An antibody Fv against a Polaribacter SGNH/GDSL hydrolase

The target was an SGNH/GDSL hydrolase family protein from Polaribacter, possibly a single domain of it: SINLLSENLKLRLSVESTPFIYFQGKNIRKKVPKLPEAKEPKGSTNGPFNKTLNILSIGENTIAGAGVDYHKNGFTGSLSNTLSINLKSNINWRVYARSGYTVAQVCKKIIPKIEETTTDIIVVGMGGNDAFTLNSPKKWANSIENLITLLQNKFPDTPIFFTNMPPIKEFPAFTKPIKFVIGNLVELLGERLQVIKKRQKECFLLQ

The starting binder was an antibody Fv: VH: EVQLVESGGGLVQPGGSLRLSCAASEFTISRYPMSWVRQAPGKGLEWVSVIHGRGKTYYADSVKGRFTISRDSSKNTLYLQMNSLRAEDTAVYYCARLGEGWSLAYWGQGTLVTVSS VL: DIQMTQPPSPLFASVGDRVTITCRASQSIYVYLAWYQQKPGKAPKLLIYKADSLASGVPSRFSGSGSETEFTLTISSLQPDDFATYYCQQGVSKPYTFGQGTKVEIK

Predicted starting complex, target first:
């Protein structure tokens, strides 16, 4: 009851502030530098192991490696190094991501480009760009369910791990009113993802 | 060239069983999703079953519990075991390989199954 | 289940005509739509995949368009070899489903 009221209050503030936040959000987009995506979206971590695992990373911004020169030094490369040690396995990885895409755009433009017919692990990083477009948490949750359906159709029984949403409230480029409203919206989107995770058998949230 | 050749069709009485085979050449059958699709005489196409590269299987509701899709990687052959056959199972059965966009890129020429008293 | 709807058969046309066949999905299938051609006694043949990509060996007079729920197969100038039945198919969700088919017949 109290949690439901708090969630409704956060959503009402975000919706009722939408024209004001849209204007400020448009101005913030002009001020935030567009960082180039990382290069070389395919690689491996090799060790003295007999087992090899394949990973697909799918998403936007963080997965696309914005602000990092090469994916080997970005999220996927770093994850690959950690997993190689922890799972005692060689890791082959491939990135399918584009900065600025919403979940719906990933479904339409990224997923059809995936060349692999099998994979061992899928990692998805989404959420930040949907907050900048002020999508409702319900619309975003529906888009995530659509993404899961597409991935499970292509890669049944392959575990899908979702990264945590980025901590947008901590970004220094945002003004305080935008940090409050967008941060609350990002948290609500994260809460919706955890509800979807409870309903999906093969989906996990990375911490 | 990729080739798919179905065999094992024939006449069978209701309640009977039949095993269809699909021999694949020029590719490794376990690396691609493989499907059975059927077409009753004078009717449209109906998807029957799929087996994915990791072995997961799915079936149309009309055949669940009666049909089993499988493969033998050593023979590079796809199978469809059909049990408890009914008159409405009468059709040409095609084996097909899924490709990009989950399209059915390669088809065999089909094998006829007739279920009649 | 996702239902795929095509116009009723037959569609009458003459050699040289521009022929369009539509396909409607009961819910969004993004771009995961394929078109097949089938002649009597033969297996279906893939023409178009991912809504607008021409399959290998298919003449350029065939084209596809659309996304989400509305899709079109176009034959720019019908040839004698093109009298056949055409099916659309979605591959986004099991069960994979086909339209009922549209037979193109000589006028």
């Amino acid at each position: 009851s109290i949690n439901l009221l708090s969630e409704n209050l956060k959503l009402r503030l975000s919706v009722e502030s939408t024209p004001f936040i849209y204007f400020q959000g448009k101005n913030i987009r002009k001020k935030v530098p567009k960082l180039p995506e990382a290069k070389e979206p395919k690689g491996s971590t090799n060790g003295p192991f007999n087992k090899t695992l394949n990973i697909l990373s799918i998403g936007e911004n963080t997965i696309a490696g914005a602000g990092v020169d090469y994916h080997k030094n970005g999220f996927t490369g770093s994850l690959s190094n950690t997993l190689s040690i922890n799972l005692k396995s060689n890791i082959n990885w491939r990135v399918y991501a584009r900065s600025g895409y919403t979940v719906a755009q990933v479904c339409k433009k990224i997923i059809p480009k995936i060349e692999e017919t099998t994979t061992d692990i899928i990692v998805v990083g989404m959420g930040g760009n949907d907050a900048f477009t002020l999508n409702s948490p319900k619309k975003w949750a529906n888009s995530i369910e659509n993404l899961i359906t597409l991935l499970q159709n292509k890669f049944p029984d392959t575990p899908i791990f979702f990264t945590n949403m980025p901590p947008i409230k901590e970004f220094p480029a945002f003004t305080k009113p935008i940090k409050f409203v967008i941060g609350n919206l990002v948290e609500l989107l994260g809460e919706r993802l955890q509800v979807i995770k409870k309903r999906q058998k093969e989906c996990f949230l990375l911490q | 060239e990729v080739q798919l050749v179905e065999s094992g069709g024939g006449l069978v009485q209701p309640g009977g069983s039949l095993r269809l085979s699909c021999a694949a050449s020029e590719f490794t059958i376990s690396r691609y999703p493989m499907s059975w699709v059927r077409q009753a005489p004078g009717k449209g196409l109906e998807w029957v079953s799929v087996i994915h590269g990791r072995g997961k299987t799915y079936y149309a509701d009309s055949v669940k519990g009666r049909f089993t899709i499988s493969r033998d990687s050593s023979k590079n052959t796809l199978y469809l075991q059909m049990n408890s056959l009914r008159a409405e199972d009468t059709a040409v059965y095609y084996c097909a390989r899924l490709g990009e966009g989950w399209s059915l890129a390669y088809w065999g020429q089909g094998t006829l199954v007739t279920v009649s008293s | 289940d996702i239902q795929m709807t095509q116009p009723p058969s037959p569609l009458f046309a003459s050699v040289g005509d521009r022929v369009t066949i539509t396909c409607r999905a009961s819910q969004s299938i993004y771009v995961y739509l394929a078109w097949y051609q089938q002649k009597p006694g033969k297996a279906p043949k893939l023409l178009i995949y991912k809504a607008d990509s021409l399959a290998s060996g298919v003449p350029s007079r065939f084209s596809g368009s659309g996304s989400e729920t509305e899709f079109t197969l176009t034959i720019s100038s019908l040839q004698p070899d093109d009298f056949a039945t055409y099916y659309c198919q979605q591959g986004v969700s099991k069960p994979y489903t086909f339209g009922q088919g549209t037979k193109v017949e000589i006028k």

Binder residues carry the prefix H: for the heavy chain or L: for the light chain, and are numbered sequentially along each. Target residues have no prefix.

The site comprised a helical surface, including Cys107, Lys108, Pro112, Leu150, Asn153 and Lys154, and adjoining loops bearing Thr117 and Pro156. Initially the light chain lay against the helices, while the heavy chain mostly met the loops. All structures were computed, and every effect came from comparing modelled interfaces rather than from measurement.

Trial 1 made the edit L:Val31→Tyr in CDR-L1, where the valine rested against Pro112. Given this edit, the variant was expected to fall short of the running best, then the starting design, in binding the target. No reliable pose emerged. A compact side chain fits readily against a proline ring, and tyrosine may have been too large for the space.

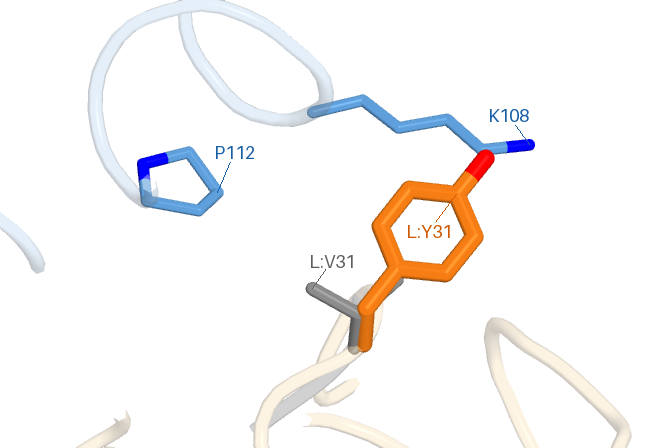
L:Val31→Tyr is laid onto the earlier pose near Lys108 and Pro112, with the old side chain gray, the new one orange and target residues blue. Each close-up shows one of several predicted models, with close polar atoms joined by dashes; the description keeps to bonds found in a majority of the models.

Trial 2 combined H:Tyr58→Phe with L:Tyr30→Lys. The CDR-H2 tyrosine lay against Pro156, while the CDR-L1 tyrosine covered Cys107, Lys108 and Leu150 and hydrogen-bonded to Asn146. When introduced together, the edits impaired predicted binding. The complex could not be placed with confidence. Trading a ring for a positive charge beside Lys108 seemed the harsher change, but the loss of the H:Tyr58 hydroxyl could also have contributed.

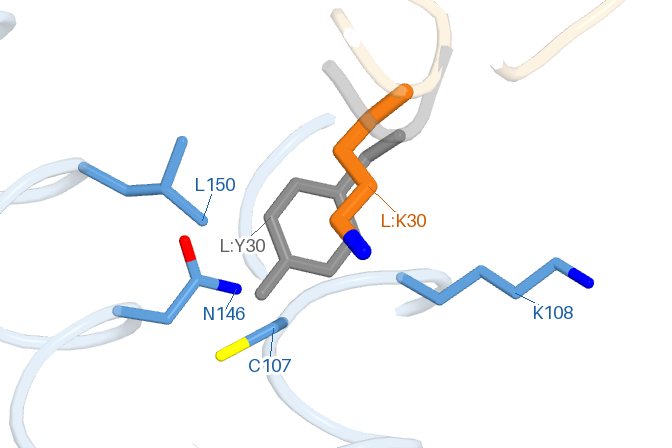
L:Tyr30→Lys is shown with Cys107, Lys108, Asn146 and Leu150.

Trial 3 replaced the same CDR-L1 tyrosine on its own, with L:Tyr30→Arg. With this edit, the modelled hold on the target loosened, and the pose was uncertain. Arginine has a flat end and can donate hydrogen bonds, but it was probably a poor substitute for an aromatic ring over Cys107 and Leu150.

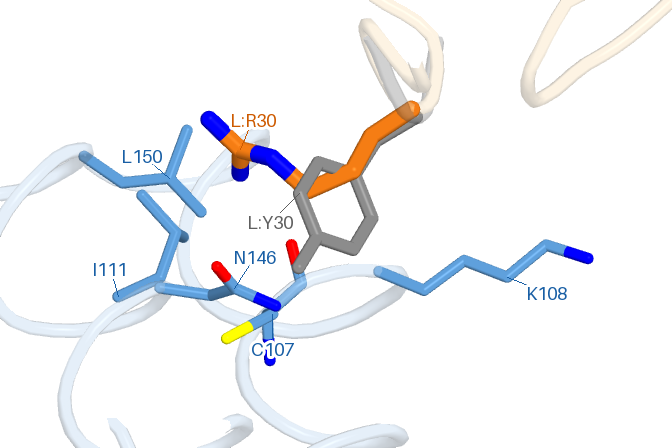
L:Tyr30→Arg is laid onto the earlier pose among Cys107, Lys108, Ile111, Asn146 and Leu150.

Trial 4 put the opposite charge in place of that ring, with L:Tyr30→Asp. This variant was expected to bind less well than the running best, and it gave no dependable pose. Aspartate might in principle have paired with Lys108. Since both charges fared poorly, the likelier explanation was the loss of the tyrosine's broad surface, perhaps along with its bond to Asn146.

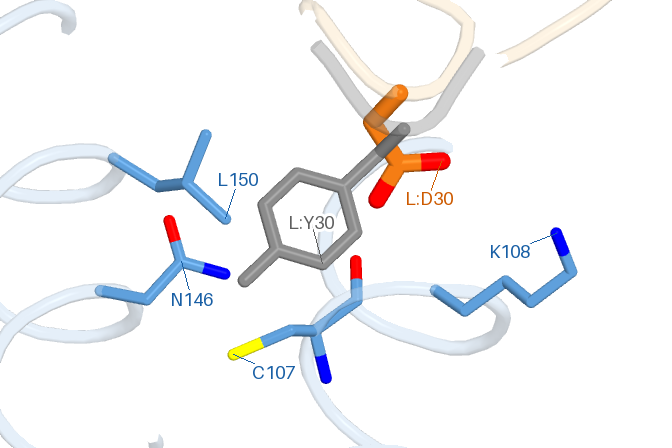
L:Tyr30→Asp is shown with Cys107, Lys108, Asn146 and Leu150.

Trial 5 introduced H:Glu100→Pro in CDR-H3, where the glutamate had no persistent contact with the target. The edit improved predicted binding, and the variant became the running best. The proline made no persistent contact either, although L:Tyr96 now leaned against Asn153. The contacts offered little explanation. Proline may have restrained the loop in a useful shape, or removing the negative charge may have helped.

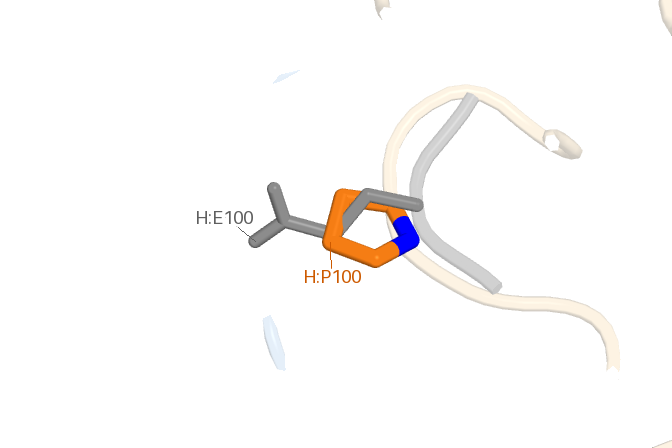
H:Glu100→Pro is shown, with no target residue close enough to be drawn.

Trial 6 made the edit L:Tyr32→Lys, removing a CDR-L1 ring that lay across Pro112 and Leu150. With it, the computed hold on the target loosened greatly, and no trustworthy pose was found. Both of those partners are nonpolar, so an ammonium group would probably have given up water there without finding anything to compensate.

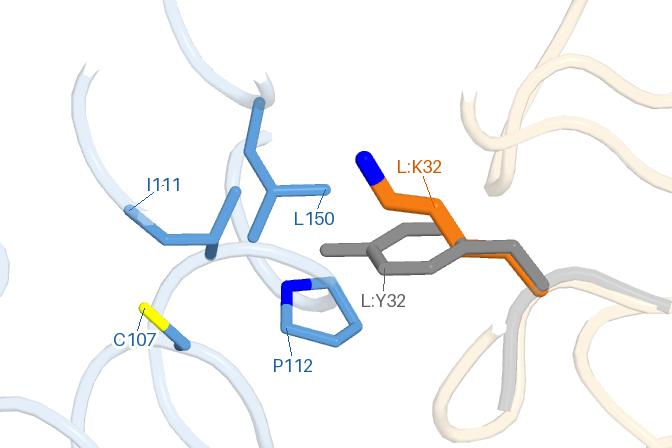
L:Tyr32→Lys is laid onto the earlier pose near Cys107, Ile111, Pro112 and Leu150.

Trial 7 tested H:Trp102→Lys in CDR-H3, where the indole pressed against Asn153 and Lys154. Given this edit, the variant was expected to fall far short of the running best. Its placement on the target was unresolved. Tryptophan offers a wide, rigid face to the hydrocarbon stem of a lysine, and the replacement likely lost that fit while bringing like charges together.

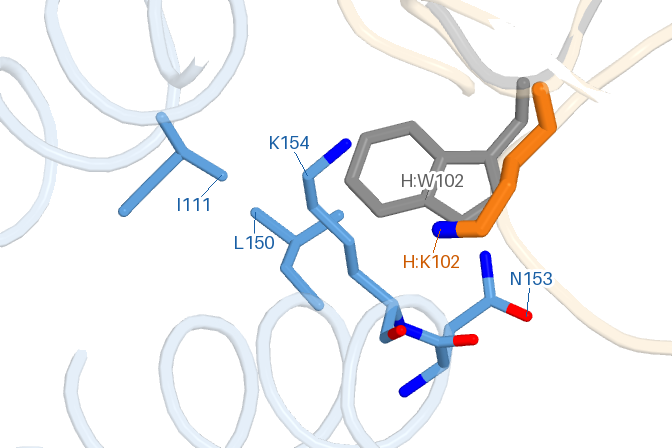
H:Trp102→Lys is laid onto the earlier pose near Ile111, Leu150, Asn153 and Lys154.

Trial 8 introduced H:Arg54→Ser in CDR-H2. In the running best, this arginine formed a salt bridge with Asp120 and a hydrogen bond to the backbone of Thr119. The edit impaired modelled binding. Serine only grazed Pro156 and Asp157, and apparently lacked the reach and charge to engage the acidic loop.

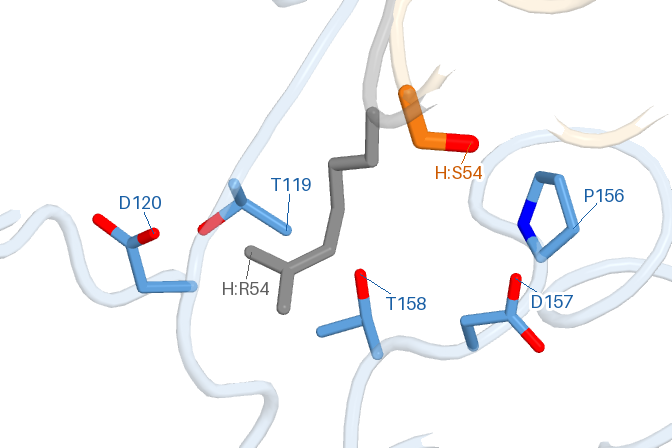
H:Arg54→Ser is shown with Thr119, Asp120, Pro156, Asp157 and Thr158.

Trial 9 returned to the valine resting on Pro112, with L:Val31→Glu. With this edit, the predicted hold loosened, and the pose could not be established. The nearby Lys108 evidently did not make an acid worthwhile. Taken with the tyrosine variant, this suggested a preference for a small nonpolar side chain.

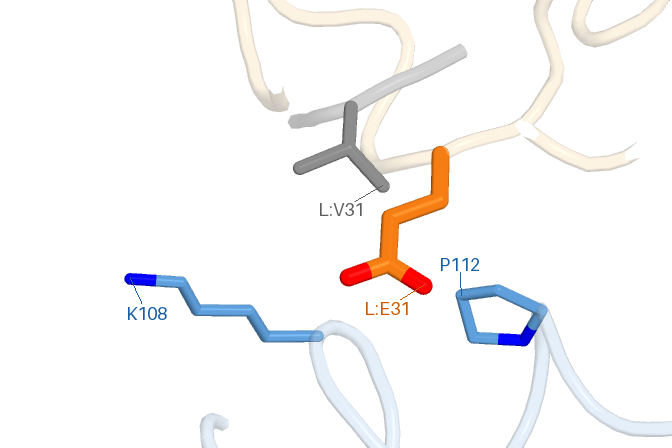
L:Val31→Glu is shown with Lys108 and Pro112.

Trial 10 made the edit H:Lys56→Trp in CDR-H2, where the lysine lay along Pro156 and Asp157. The variant was expected to roughly equal the running best, and the edit was not kept. Tryptophan retained the contact with Pro156 but not that with Asp157. Two such different side chains may have served alike because either could offer hydrocarbon surface to the proline.

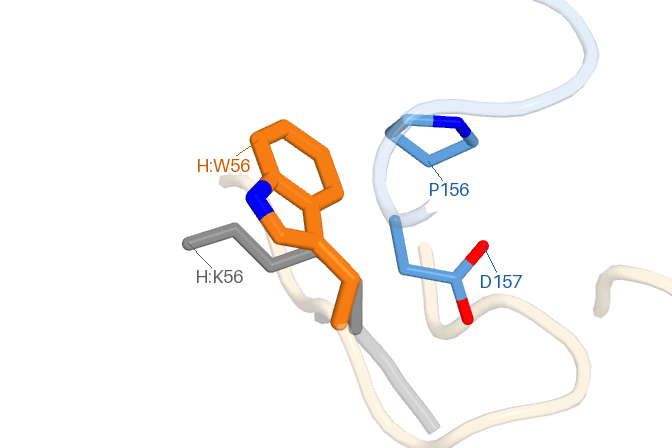
H:Lys56→Trp is shown with Pro156 and Asp157.

Trial 11 tested L:Tyr30→Pro, again removing the ring that covered Cys107, Lys108 and Leu150. When introduced into this binder, it severely impaired predicted binding, leaving no credible pose. Like the other replacements, proline could not reproduce the tyrosine's contacts, and its constrained backbone may also have distorted CDR-L1.

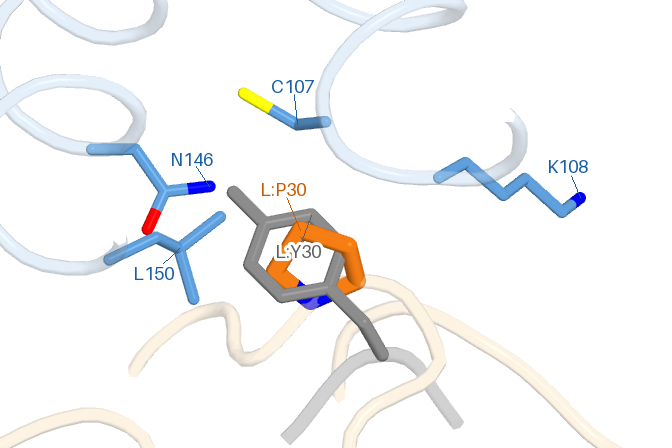
L:Tyr30→Pro is shown with Cys107, Lys108, Asn146 and Leu150.

Trial 12 paired L:Tyr32→Val with L:Lys94→Thr. The tyrosine touched Pro112 and Leu150, and the CDR-L3 lysine hydrogen-bonded to the side chain and backbone of Asn153. With both edits, the modelled hold was essentially unchanged, and neither was carried forward. Valine kept only Pro112, threonine had no lasting partner, and the pose shifted. H:Trp102 left Asn153 and gained Phe155, L:Tyr30 reached Pro112, and L:Lys50 met Lys113, while backbone hydrogen bonds from H:Arg31 to Thr117 and from L:Gly91 to Asn153 disappeared. Gains may have offset losses. Position L:32 seemed to tolerate a smaller nonpolar residue better than lysine, at least in this pairing.

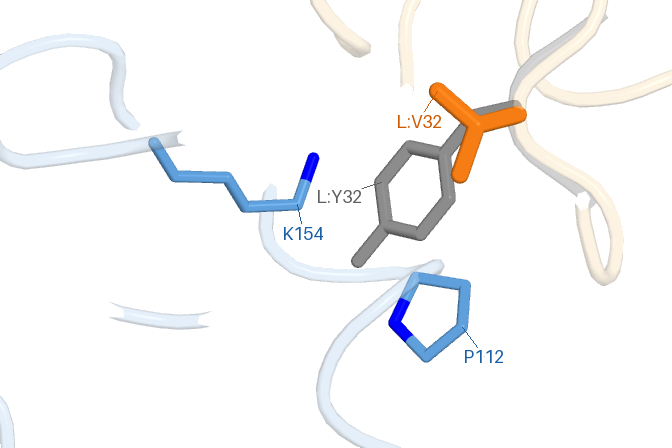
L:Tyr32→Val is shown near Pro112 and Lys154, with the old binder laid onto the new pose.

Trial 13 combined L:Val92→Asp and L:Lys94→Asn in CDR-L3. The valine touched Leu150 and bonded through its backbone to Asn153, which the lysine also engaged. Given these edits, the variant was expected to surpass the running best, and it took that place. L:Asp92 formed a salt bridge and a backbone hydrogen bond with Lys154, whereas L:Asn94 only brushed Asn153. H:Arg54 gained contact with Thr158 and a bond to the backbone of Asp157, and the backbone bond of H:Arg31 moved from Thr117 to Thr118. H:Trp102 lost Asn153, and L:Tyr30 lost Cys107. A more negative loop plausibly suited Lys154, but neither edit could be credited alone.

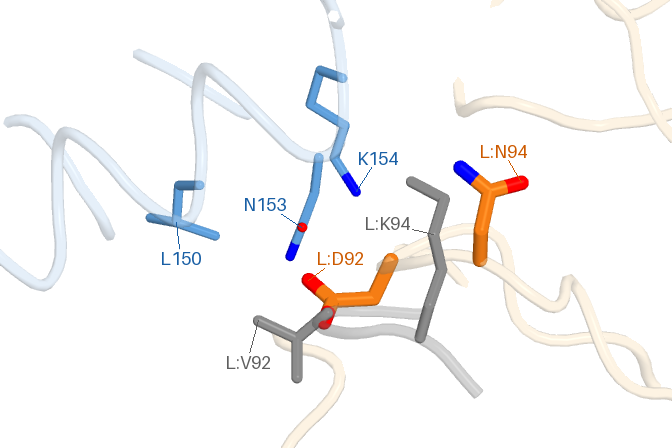
L:Val92→Asp and L:Lys94→Asn are shown with Leu150, Asn153 and Lys154.

Trial 14 joined H:Leu98→Gly to L:Tyr30→Asp. The CDR-H3 leucine made only glancing contact with Thr117, while the tyrosine still touched Lys108 and Leu150 and bonded to Asn146. Together the edits greatly impaired computed binding, and no convincing pose resulted. The aspartate had already been unfavorable in an earlier background. Glycine may additionally have left CDR-H3 less well supported, though its share was not isolated.

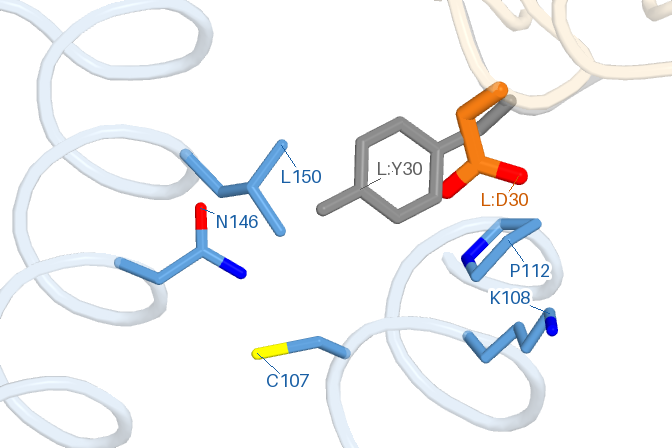
L:Tyr30→Asp is laid onto the earlier pose near Cys107, Lys108, Pro112, Asn146 and Leu150.

Trial 15 introduced H:Pro33→Tyr and H:Pro100→Tyr. The CDR-H1 proline sat against Thr117, and the CDR-H3 proline lay just within reach of Glu115 and Thr117. With these edits, the predicted hold loosened sharply, and the pose became indeterminate. The large rings may have crowded the Thr117 loop, or the binder may have missed the rigidity of proline. Either edit could have been responsible.

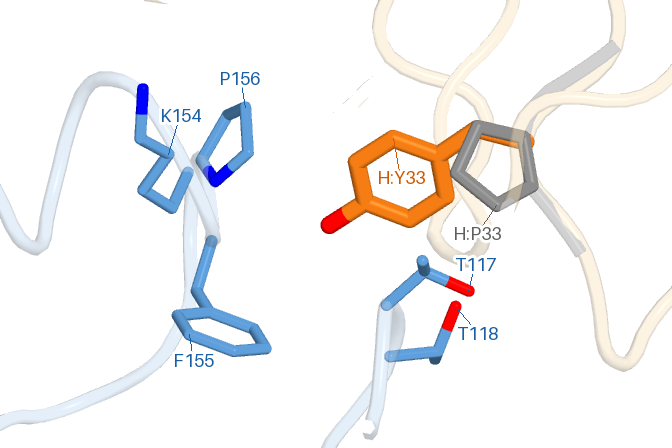
H:Pro33→Tyr is laid onto the earlier pose near Thr117, Thr118, Lys154, Phe155 and Pro156.

Trial 16 made the edit L:Gly91→Val in CDR-L3, where the glycine backbone by then hydrogen-bonded to Lys154. Given this edit, the variant was expected to outdo the running best, and it was adopted. Valine kept the backbone bond. H:Trp102 gained a hydrogen bond to the backbone of Lys154, and L:Tyr30 bonded to the backbone of Lys108 and met Pro112, while L:Asp92 lost its salt bridge. As the valine added no target contact of its own, it probably acted indirectly, by stiffening the loop or settling its neighbors.

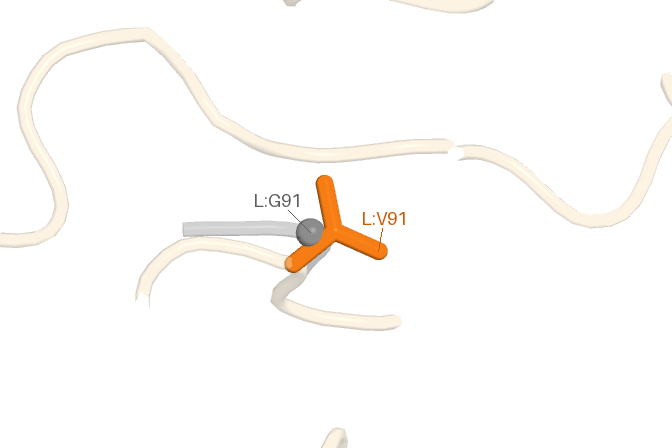
L:Gly91→Val is shown, with no target residue close enough to be drawn.

The best design overall carried H:Glu100→Pro, L:Gly91→Val, L:Val92→Asp and L:Lys94→Asn. It was predicted to bind far better than the starting design, with moderate confidence in the modelled interface.

Its sequence was: VH: EVQLVESGGGLVQPGGSLRLSCAASEFTISRYPMSWVRQAPGKGLEWVSVIHGRGKTYYADSVKGRFTISRDSSKNTLYLQMNSLRAEDTAVYYCARLGPGWSLAYWGQGTLVTVSS VL: DIQMTQPPSPLFASVGDRVTITCRASQSIYVYLAWYQQKPGKAPKLLIYKADSLASGVPSRFSGSGSETEFTLTISSLQPDDFATYYCQQVDSNPYTFGQGTKVEIK

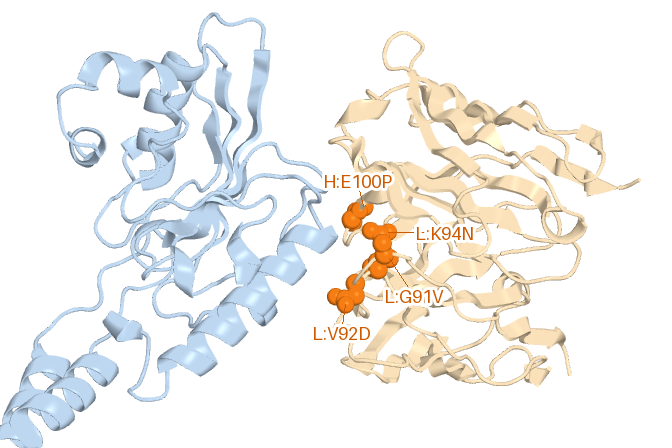
The whole final complex is shown with the target pale blue, the binder pale orange and the side chains that differ from the start as orange spheres.

On the helical surface, the predictions favored tyrosine at L:30 against Lys108 and Pro112, a compact valine at L:31, and an uncharged residue at L:32, where tyrosine spanned Pro112, Leu150 and Lys154. They favored tryptophan at H:102, whose final contacts were Ile114, Thr117, Lys154 and Phe155. Lys154 was also held by the backbones of L:Val91 and L:Asp92. That aspartate came paired with L:Asn94, and its salt bridge did not appear essential.

On the loops, the predictions favored a long, positive side chain at H:54 to reach Asp120. H:His52, H:Lys56 and H:Tyr58 gathered around Pro156, with H:56 accepting tryptophan as well. Proline at H:100 and valine at L:91 were preferred to the original residues, perhaps for their influence on loop shape. The changes to avoid were charged residues at L:30 or L:31, lysine at L:32 or H:102, proline at L:30, a bulky ring at L:31, and tyrosines at H:33 and H:100 together.